Client: What surface does this nanobody cover on its target, a bacterial YciI family protein?

The target sequence: MYLIDISIKSSDLSEAEQAKQLDAHRAWFAKYFQQGNFLLLGPYLDKARAGVIIAQADSREQLEQILAEDIYYPDLADYQIREFKAAMVAENIQQFQGA

The starting nanobody: EVQLVESGGGLVQPGGSLRLSCAASGFDFSVYGMSWVRQAPGKGLEWIGRIFIFGETNYNPSLKSLVTISRDNSKNTLYLQMNSLRAEDTATYYCARDDDFFFIPPDGPLDGLDYWGQGTTVTVSS

This is the structural model for those sequences.
């Protein structure tokens, strides 16, 4: 499994253009959430324009292909990726949606 | 330009039911959370609940038994079903867009609601 830390960089684009980029970014993570690659995601509460994704992919190469579909990839956001093993998973994790 | 237009308000008898609609335009409705909020005459805003992009809902616990929020992404429409209405449910009902998926952490259920409709009025009276 992968932890993906995303921080969107400052932009000189107009507010309208930045909003279109954000809508594309939202569509991207919704697509891969529905396909089962993104298992949990959301914004950081202490850092603007940044968030976390817990992801599953068959390989790091497949994960990079998924990231390449994001409007901010490769240079408009910083992507920090760590691979990890899910040693414990709580049965009640879904209760924390929107918490 | 983002627009939210509520409809379906009106006069209803106590014990009755009503479904409100919110027509959304000017943005990709399918990738935003949405909320319903109400304001009784002379009172503050009261958050009713929200619906996430895939249909999961979170309700104000005091209203959970009275309301159901749904969405139809193919019609860009948000719904509020209200049942067993009481005189205290008389209010102006607003839909609002939640912009806070990656940008602004909410500090409460009304925080992060960036665009609001003009509201539709529900009057519960015998």
């Amino acid at each position: 499994m992968y932890l993906i830390d995303i921080s969107i960089k400052s932009s000189d684009l107009s507010e309208a253009e930045q909003a279109k980029q954000l809508d594309a970014h939202r569509a991207w993570f919704a697509k891969y959430f529905q396909q089962g690659n993104f298992l949990l995601l959301g914004p950081y509460l202490d850092k603007a324009r940044a968030g976390v994704i817990i992801a599953q992919a068959d390989s790091r190469e497949q994960l990079e292909q998924i990231l390449a579909e994001d409007i901010y990839y490769p240079d408009l956001a910083d992507y920090q990726i760590r691979e990890f093993k899910a040693a414990m998973v709580a049965e009640n994790i879904q209760q924390f949606q929107g918490a | 330009e983002v627009q939210l237009v509520e409809s379906g308000g009106g006069l209803v008898q106590p014990g009755g039911s009503l479904r409100l609609s919110c027509a959304a335009s000017g943005f990709d409705f399918s990738v935003y959370g949405m909320s319903w909020v109400r304001q009784a005459p002379g009172k503050g805003l009261e958050w009713i609940g929200r619906i996430f992009i895939f249909g999961e809902t979170n309700y104000n616990p005091s209203l959970k038994s009275l309301v159901t929020i749904s969405r139809d992404n193919s019609k860009n429409t948000l719904y509020l079903q209200m049942n067993s209405l009481r005189a205290e449910d008389t209010a102006t009902y607003y839909c609002a867009r939640d912009d806070d998926f990656f940008f602004i952490p909410p500090d409460g259920p009304l925080d992060g609601l960036d665009y609001w409709g003009q509201g539709t009025t529900v009057t519960v009276s015998s």

Consultant: It covers a helical face bearing charged and hydrophobic side chains, plus neighbouring strand and loop residues. Every structure and outcome here is computed, and none is measured. Numbering runs sequentially along each chain and follows no antibody scheme.

Client: What happens with arginine in place of Glu56 in the binder's CDR2, together with leucine in place of Phe101 in CDR3?

Consultant: Predicted binding stays about the same. Glu56 rests against the target's Gln97, and arginine adds hydrogen bonds to that residue and the target's Gln94 backbone. Leucine still meets the target's Phe29 but exchanges its Leu41 for its Arg26. The effects may be small or may cancel, and the starting design remains the current lead.

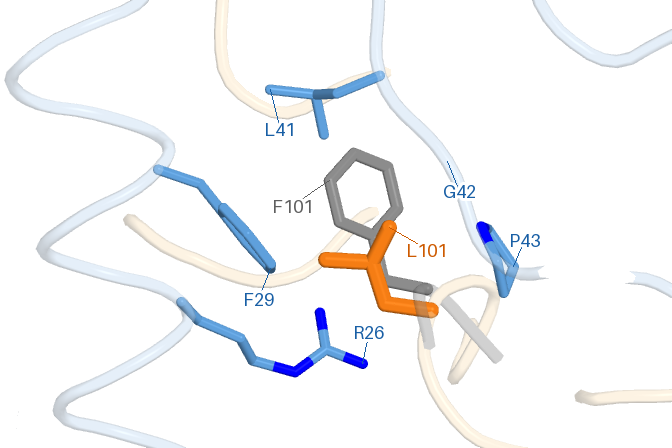
Leucine (orange) in place of Phe101 (gray), with target residues Arg26, Phe29, Leu41, Gly42 and Pro43 in blue. Only one of the repeated predictions is pictured each time, with dashes for its possible hydrogen bonds; a bond that most other predictions lack is treated as absent in the text.

Client: And methionine in place of Phe101, alone?

Consultant: This too leaves modelled binding essentially unchanged, and it is not kept. Flexible, hydrophobic methionine reaches the same target residues as the ring, Phe29 and Leu41. The binder's Asn58 gains a hydrogen bond to the target's Gln97 backbone, without evident benefit.

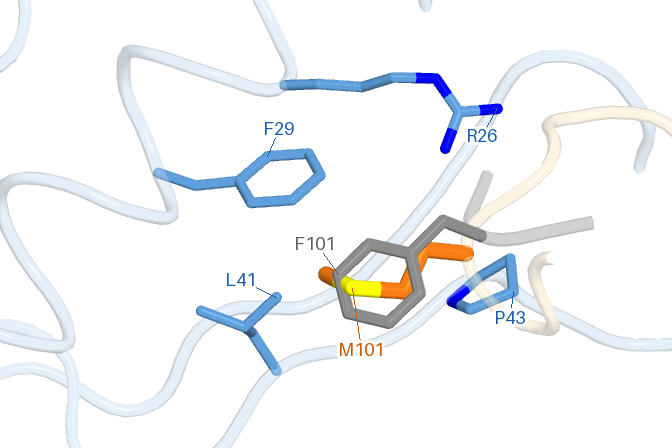
Methionine in place of Phe101, with the target's Arg26, Phe29, Leu41 and Pro43.

Client: What about leucine in place of Phe103, also in CDR3?

Consultant: The mutant is predicted to bind much like the current lead, so phenylalanine stays. Here the ring only grazes the target's Pro43, and leucine only grazes its Ala48 and Arg49.

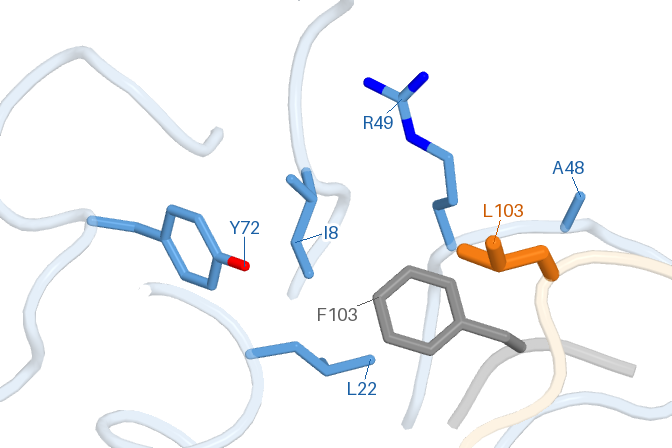
Leucine in place of Phe103, with the target's Ile8, Leu22, Ala48, Arg49 and Tyr72.

Client: Next door, glycine in place of Phe102?

Consultant: That is predicted to strengthen binding, and the mutant becomes the current lead. Phenylalanine lies against the target's His25, Phe29, Gly42 and Pro43, whereas glycine hardly reaches its Arg26, so local contacts don't explain the gain. Removing the ring may let the loop settle differently: in this mutant, the binder's Phe103 meets the target's Ile8 and Leu22, and the binder's Asp99 forms a salt bridge with the target's Arg26.

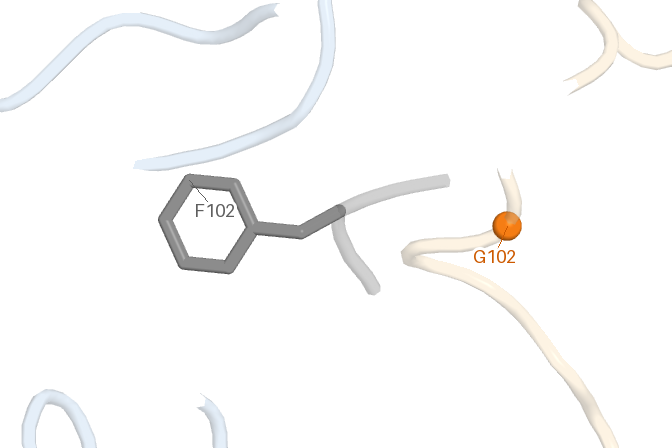
Glycine in place of Phe102, with the old binder laid onto the new pose.

Client: How does leucine in place of Phe52 in CDR2 fare alongside glutamate in place of Asp100 in CDR3?

Consultant: The pair weakens computed binding and is dropped. Phe52 sits against the target's Gln97 and Gly98, while leucine merely brushes Gln97. Asp100 makes little contact, whereas the longer glutamate reaches the target's Phe29 and pairs with its Arg26. But the binder shifts, its Asp99 loses the salt bridge, and its Phe103 leaves the target's Ile8 and Leu22. Either replacement could be responsible.

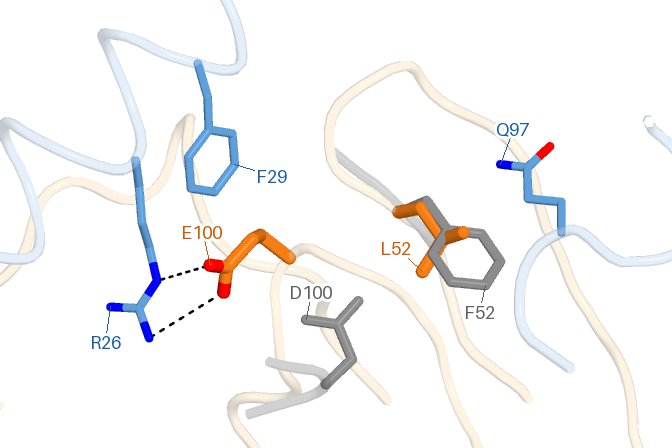
Glutamate in place of Asp100 and leucine in place of Phe52, with the old binder laid onto the new pose beside the target's Arg26, Phe29 and Gln97.

Client: In CDR1, what does leucine in place of Val31 do?

Consultant: It greatly strengthens predicted binding and joins the current lead. Valine touches the target's Arg26 and Ala27, with a backbone hydrogen bond to that arginine. Leucine lacks the bond but keeps both neighbours and extends to the target's Asp23. Its longer reach probably fits the helix more closely.

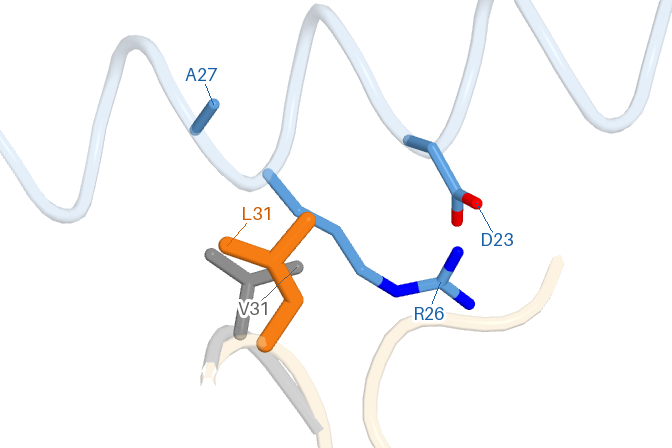
Leucine in place of Val31, with the target's Asp23, Arg26 and Ala27.

Client: And alanine in place of Pro106, in CDR3?

Consultant: Binding is expected to weaken, so the current lead stands. Proline has no lasting contact with the target, and alanine only skims the target's Leu45. The contacts say little, though losing proline's rigidity may carry a cost.

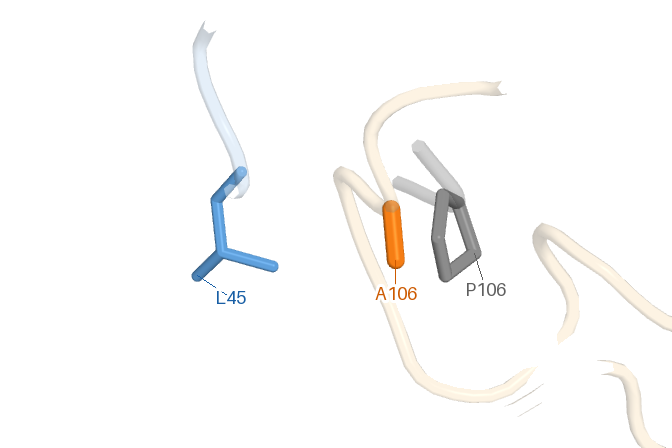
Alanine in place of Pro106, with the target's Leu45.

Client: What if alanine in place of Pro106 comes with arginine in place of Asp107?

Consultant: Together they are predicted to strengthen binding, and both enter the current lead. Alanine again skims the target's Leu45, but arginine lies against it, where aspartate has no steady partner. Since alanine alone does worse, arginine appears to supply the gain, at least beside alanine. Its long hydrocarbon stem plausibly suits the leucine.

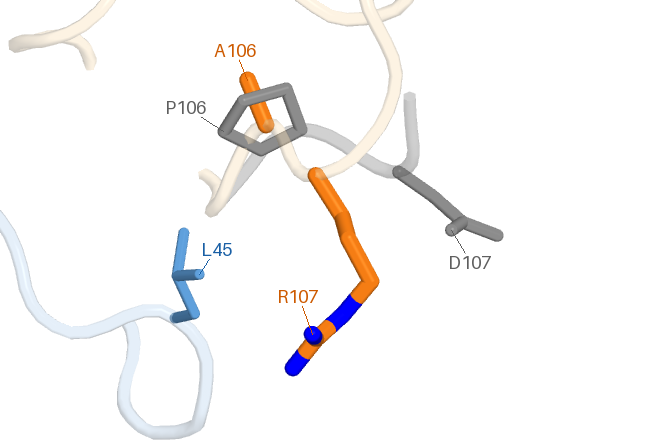
Arginine in place of Asp107 and alanine in place of Pro106, with the target's Leu45.

Client: How about valine in place of Phe101?

Consultant: Modelled binding weakens sharply. In the current lead, the ring spans the target's Phe29, Leu41, Gly42 and Pro43, while valine reaches only its Arg26 and Phe29. A short, branched side chain seems unable to cover this patch, and phenylalanine is retained.

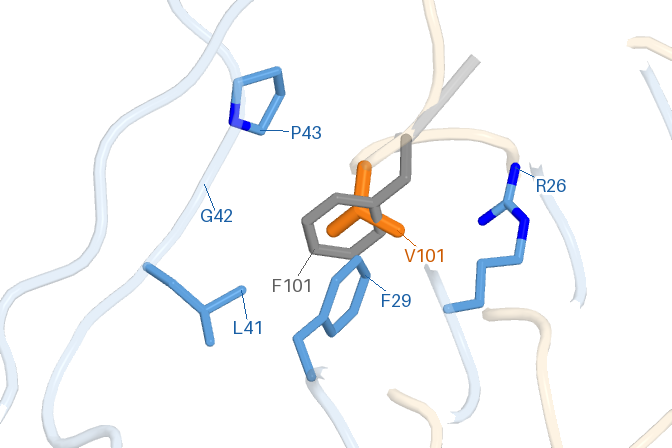
Valine in place of Phe101, with the target's Arg26, Phe29, Leu41, Gly42 and Pro43.

Client: What follows from tyrosine in place of Asp99, in CDR3?

Consultant: A large weakening of binding is predicted, so aspartate stays. Its salt bridge with the target's Arg26 gives way to a glancing contact, and the binder's Tyr32 also loses its hydrogen bond to that arginine. The negative charge probably holds the arginine where both binder residues can engage it.

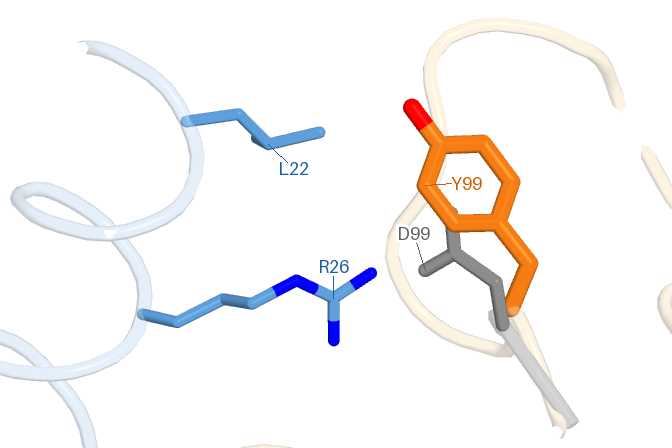
Tyrosine in place of Asp99, with the target's Leu22 and Arg26.

Client: And isoleucine in place of Ala106?

Consultant: This replacement is expected to weaken binding greatly and is set aside. Both side chains scarcely meet the target's Leu45, but with isoleucine the binder's Arg107 no longer rests there. The branched bulk may push the loop out of position.

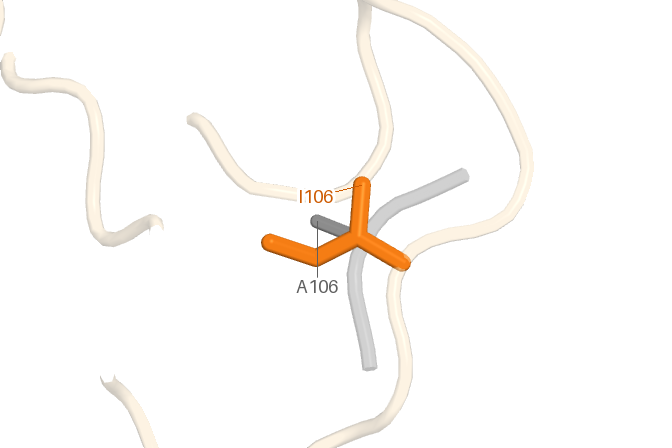
Isoleucine in place of the binder's Ala106.

Client: What about aspartate in place of Leu31 with valine in place of Phe101?

Consultant: Predicted binding is far weaker, and neither is kept. The mutant cannot be placed reliably on the target, so its contacts are unknown. Both replacements remove hydrophobic surface, but valine alone is already very costly, leaving aspartate's share unclear.

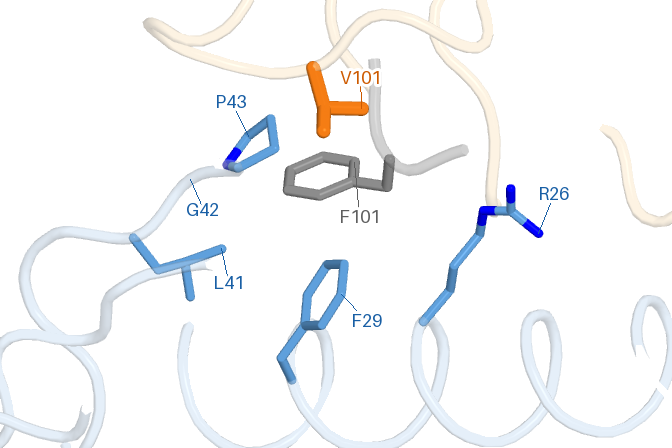
Valine in place of Phe101, with the mutant laid onto the earlier design's pose beside the target's Arg26, Phe29, Leu41, Gly42 and Pro43.

Client: And isoleucine in place of Leu31 with leucine in place of Phe101?

Consultant: These weaken computed binding, leaving the current lead as it is. Isoleucine loses the target's Ala27, and leucine meets the target's Arg26 and Phe29 but misses its Leu41, Gly42 and Pro43. The binder's Asp100 gains a salt bridge with that arginine, while the binder's Arg107 leaves the target's Leu45. Shape seems to matter beyond hydrophobicity, though neither replacement can be singled out, and leucine at 101 is tolerated in the earlier mutant carrying Arg56.

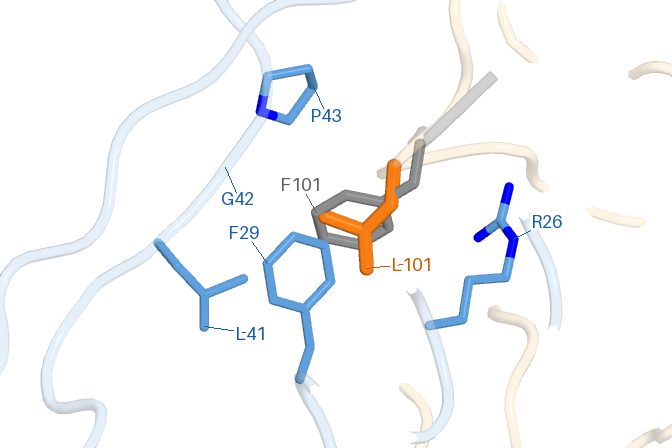
Leucine in place of Phe101, with the target's Arg26, Phe29, Leu41, Gly42 and Pro43.

Client: In CDR1, how does aspartate in place of Tyr32 fare?

Consultant: It is predicted to weaken binding severely and is not adopted. Tyrosine lies against the target's Asp23 and Arg26 and hydrogen-bonds to both. Aspartate pairs with the arginine but puts a negative charge near Asp23, which probably repels it. CDR3 also rearranges: Gly102 gains backbone hydrogen bonds with the target's Arg49 and Ala50, and the binder's Arg107 meets the target's Asp46. Meanwhile the binder's Phe103 loses its backbone bond to Arg49, and its Pro105 leaves the target's Leu45.

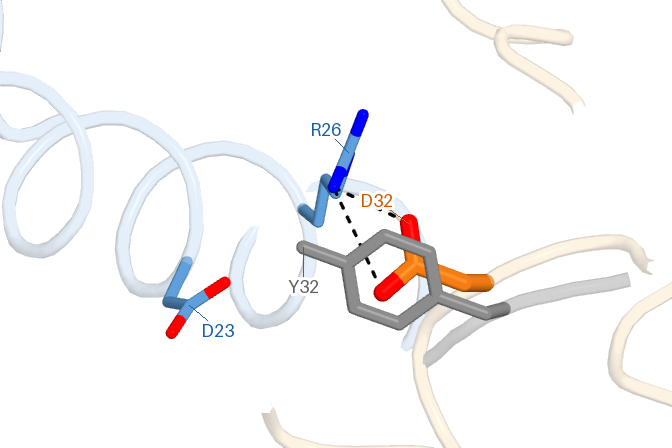
Aspartate in place of Tyr32, with the target's Asp23 and Arg26.

Client: And asparagine in place of Tyr32?

Consultant: Binding again weakens greatly in the prediction, so tyrosine remains. Asparagine only brushes the target's Arg26, and the binder's Leu31 loses the target's Asp23. Asparagine is neutral, so repulsion cannot explain both mutants. The missing ring and far-reaching hydroxyl are the likelier common cause.

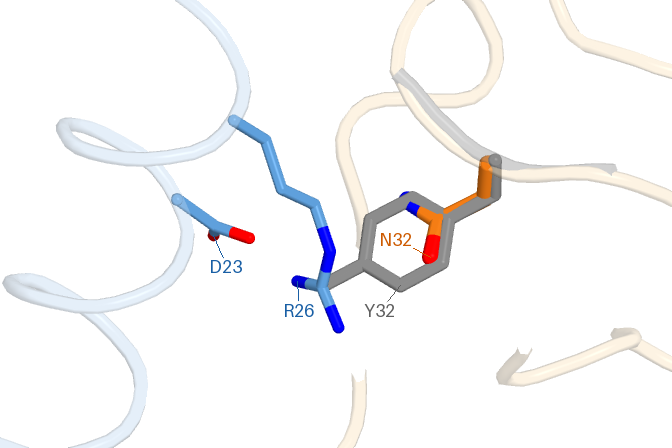
Asparagine in place of Tyr32, with the target's Asp23 and Arg26.

Client: What does serine in place of Glu56 do?

Consultant: It makes no clear difference to expected binding, and glutamate stays. Serine hydrogen-bonds to the target's Gln97, which glutamate simply rests against, apparently an even exchange.

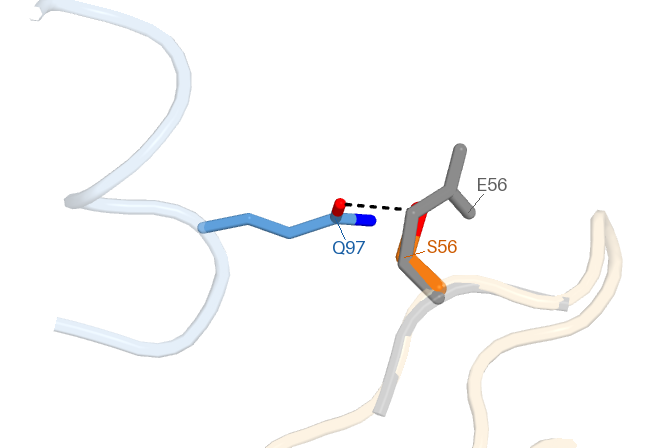
Serine in place of Glu56, with the target's Gln97.

Client: Which design comes out best overall?

Consultant: The one with leucine in place of Val31, glycine in place of Phe102, alanine in place of Pro106 and arginine in place of Asp107. It is predicted to bind far more strongly than the start, and its interface is modelled with confidence.

Its sequence: EVQLVESGGGLVQPGGSLRLSCAASGFDFSLYGMSWVRQAPGKGLEWIGRIFIFGETNYNPSLKSLVTISRDNSKNTLYLQMNSLRAEDTATYYCARDDDFGFIPARGPLDGLDYWGQGTTVTVSS

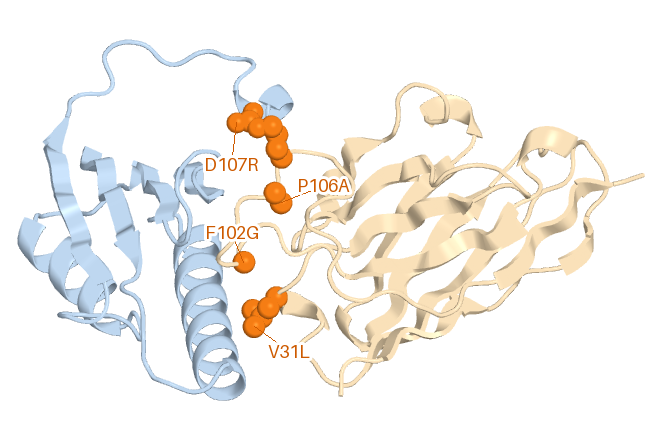
The whole final complex, with the target pale blue, the binder pale orange and side chains that differ from the start as orange spheres.

Client: So what does this target want from a binder?

Consultant: Around the target's Asp23 and Arg26, the predictions favor leucine at binder position 31, a hydrogen-bonding aromatic at 32 and a negative charge at 99. They favor a large hydrophobic side chain at 101, spanning the target's Phe29 and the adjacent strand, and glycine over phenylalanine at 102. The binder's Phe103 then lies against the target's Ile8, Leu22 and Arg49, while the binder's Pro105 and Arg107 cover the target's Leu45. In CDR2, Phe52 and Phe54 supply aromatic contacts, though neither is varied alone, and position 56 accepts different polar residues.

The predictions argue against short polar side chains at 32, tyrosine at 99, valine at 101, isoleucine at 106, and giving up Pro106 without arginine beside it. They also suggest that a new salt bridge is a poor trade when established contacts are lost with it.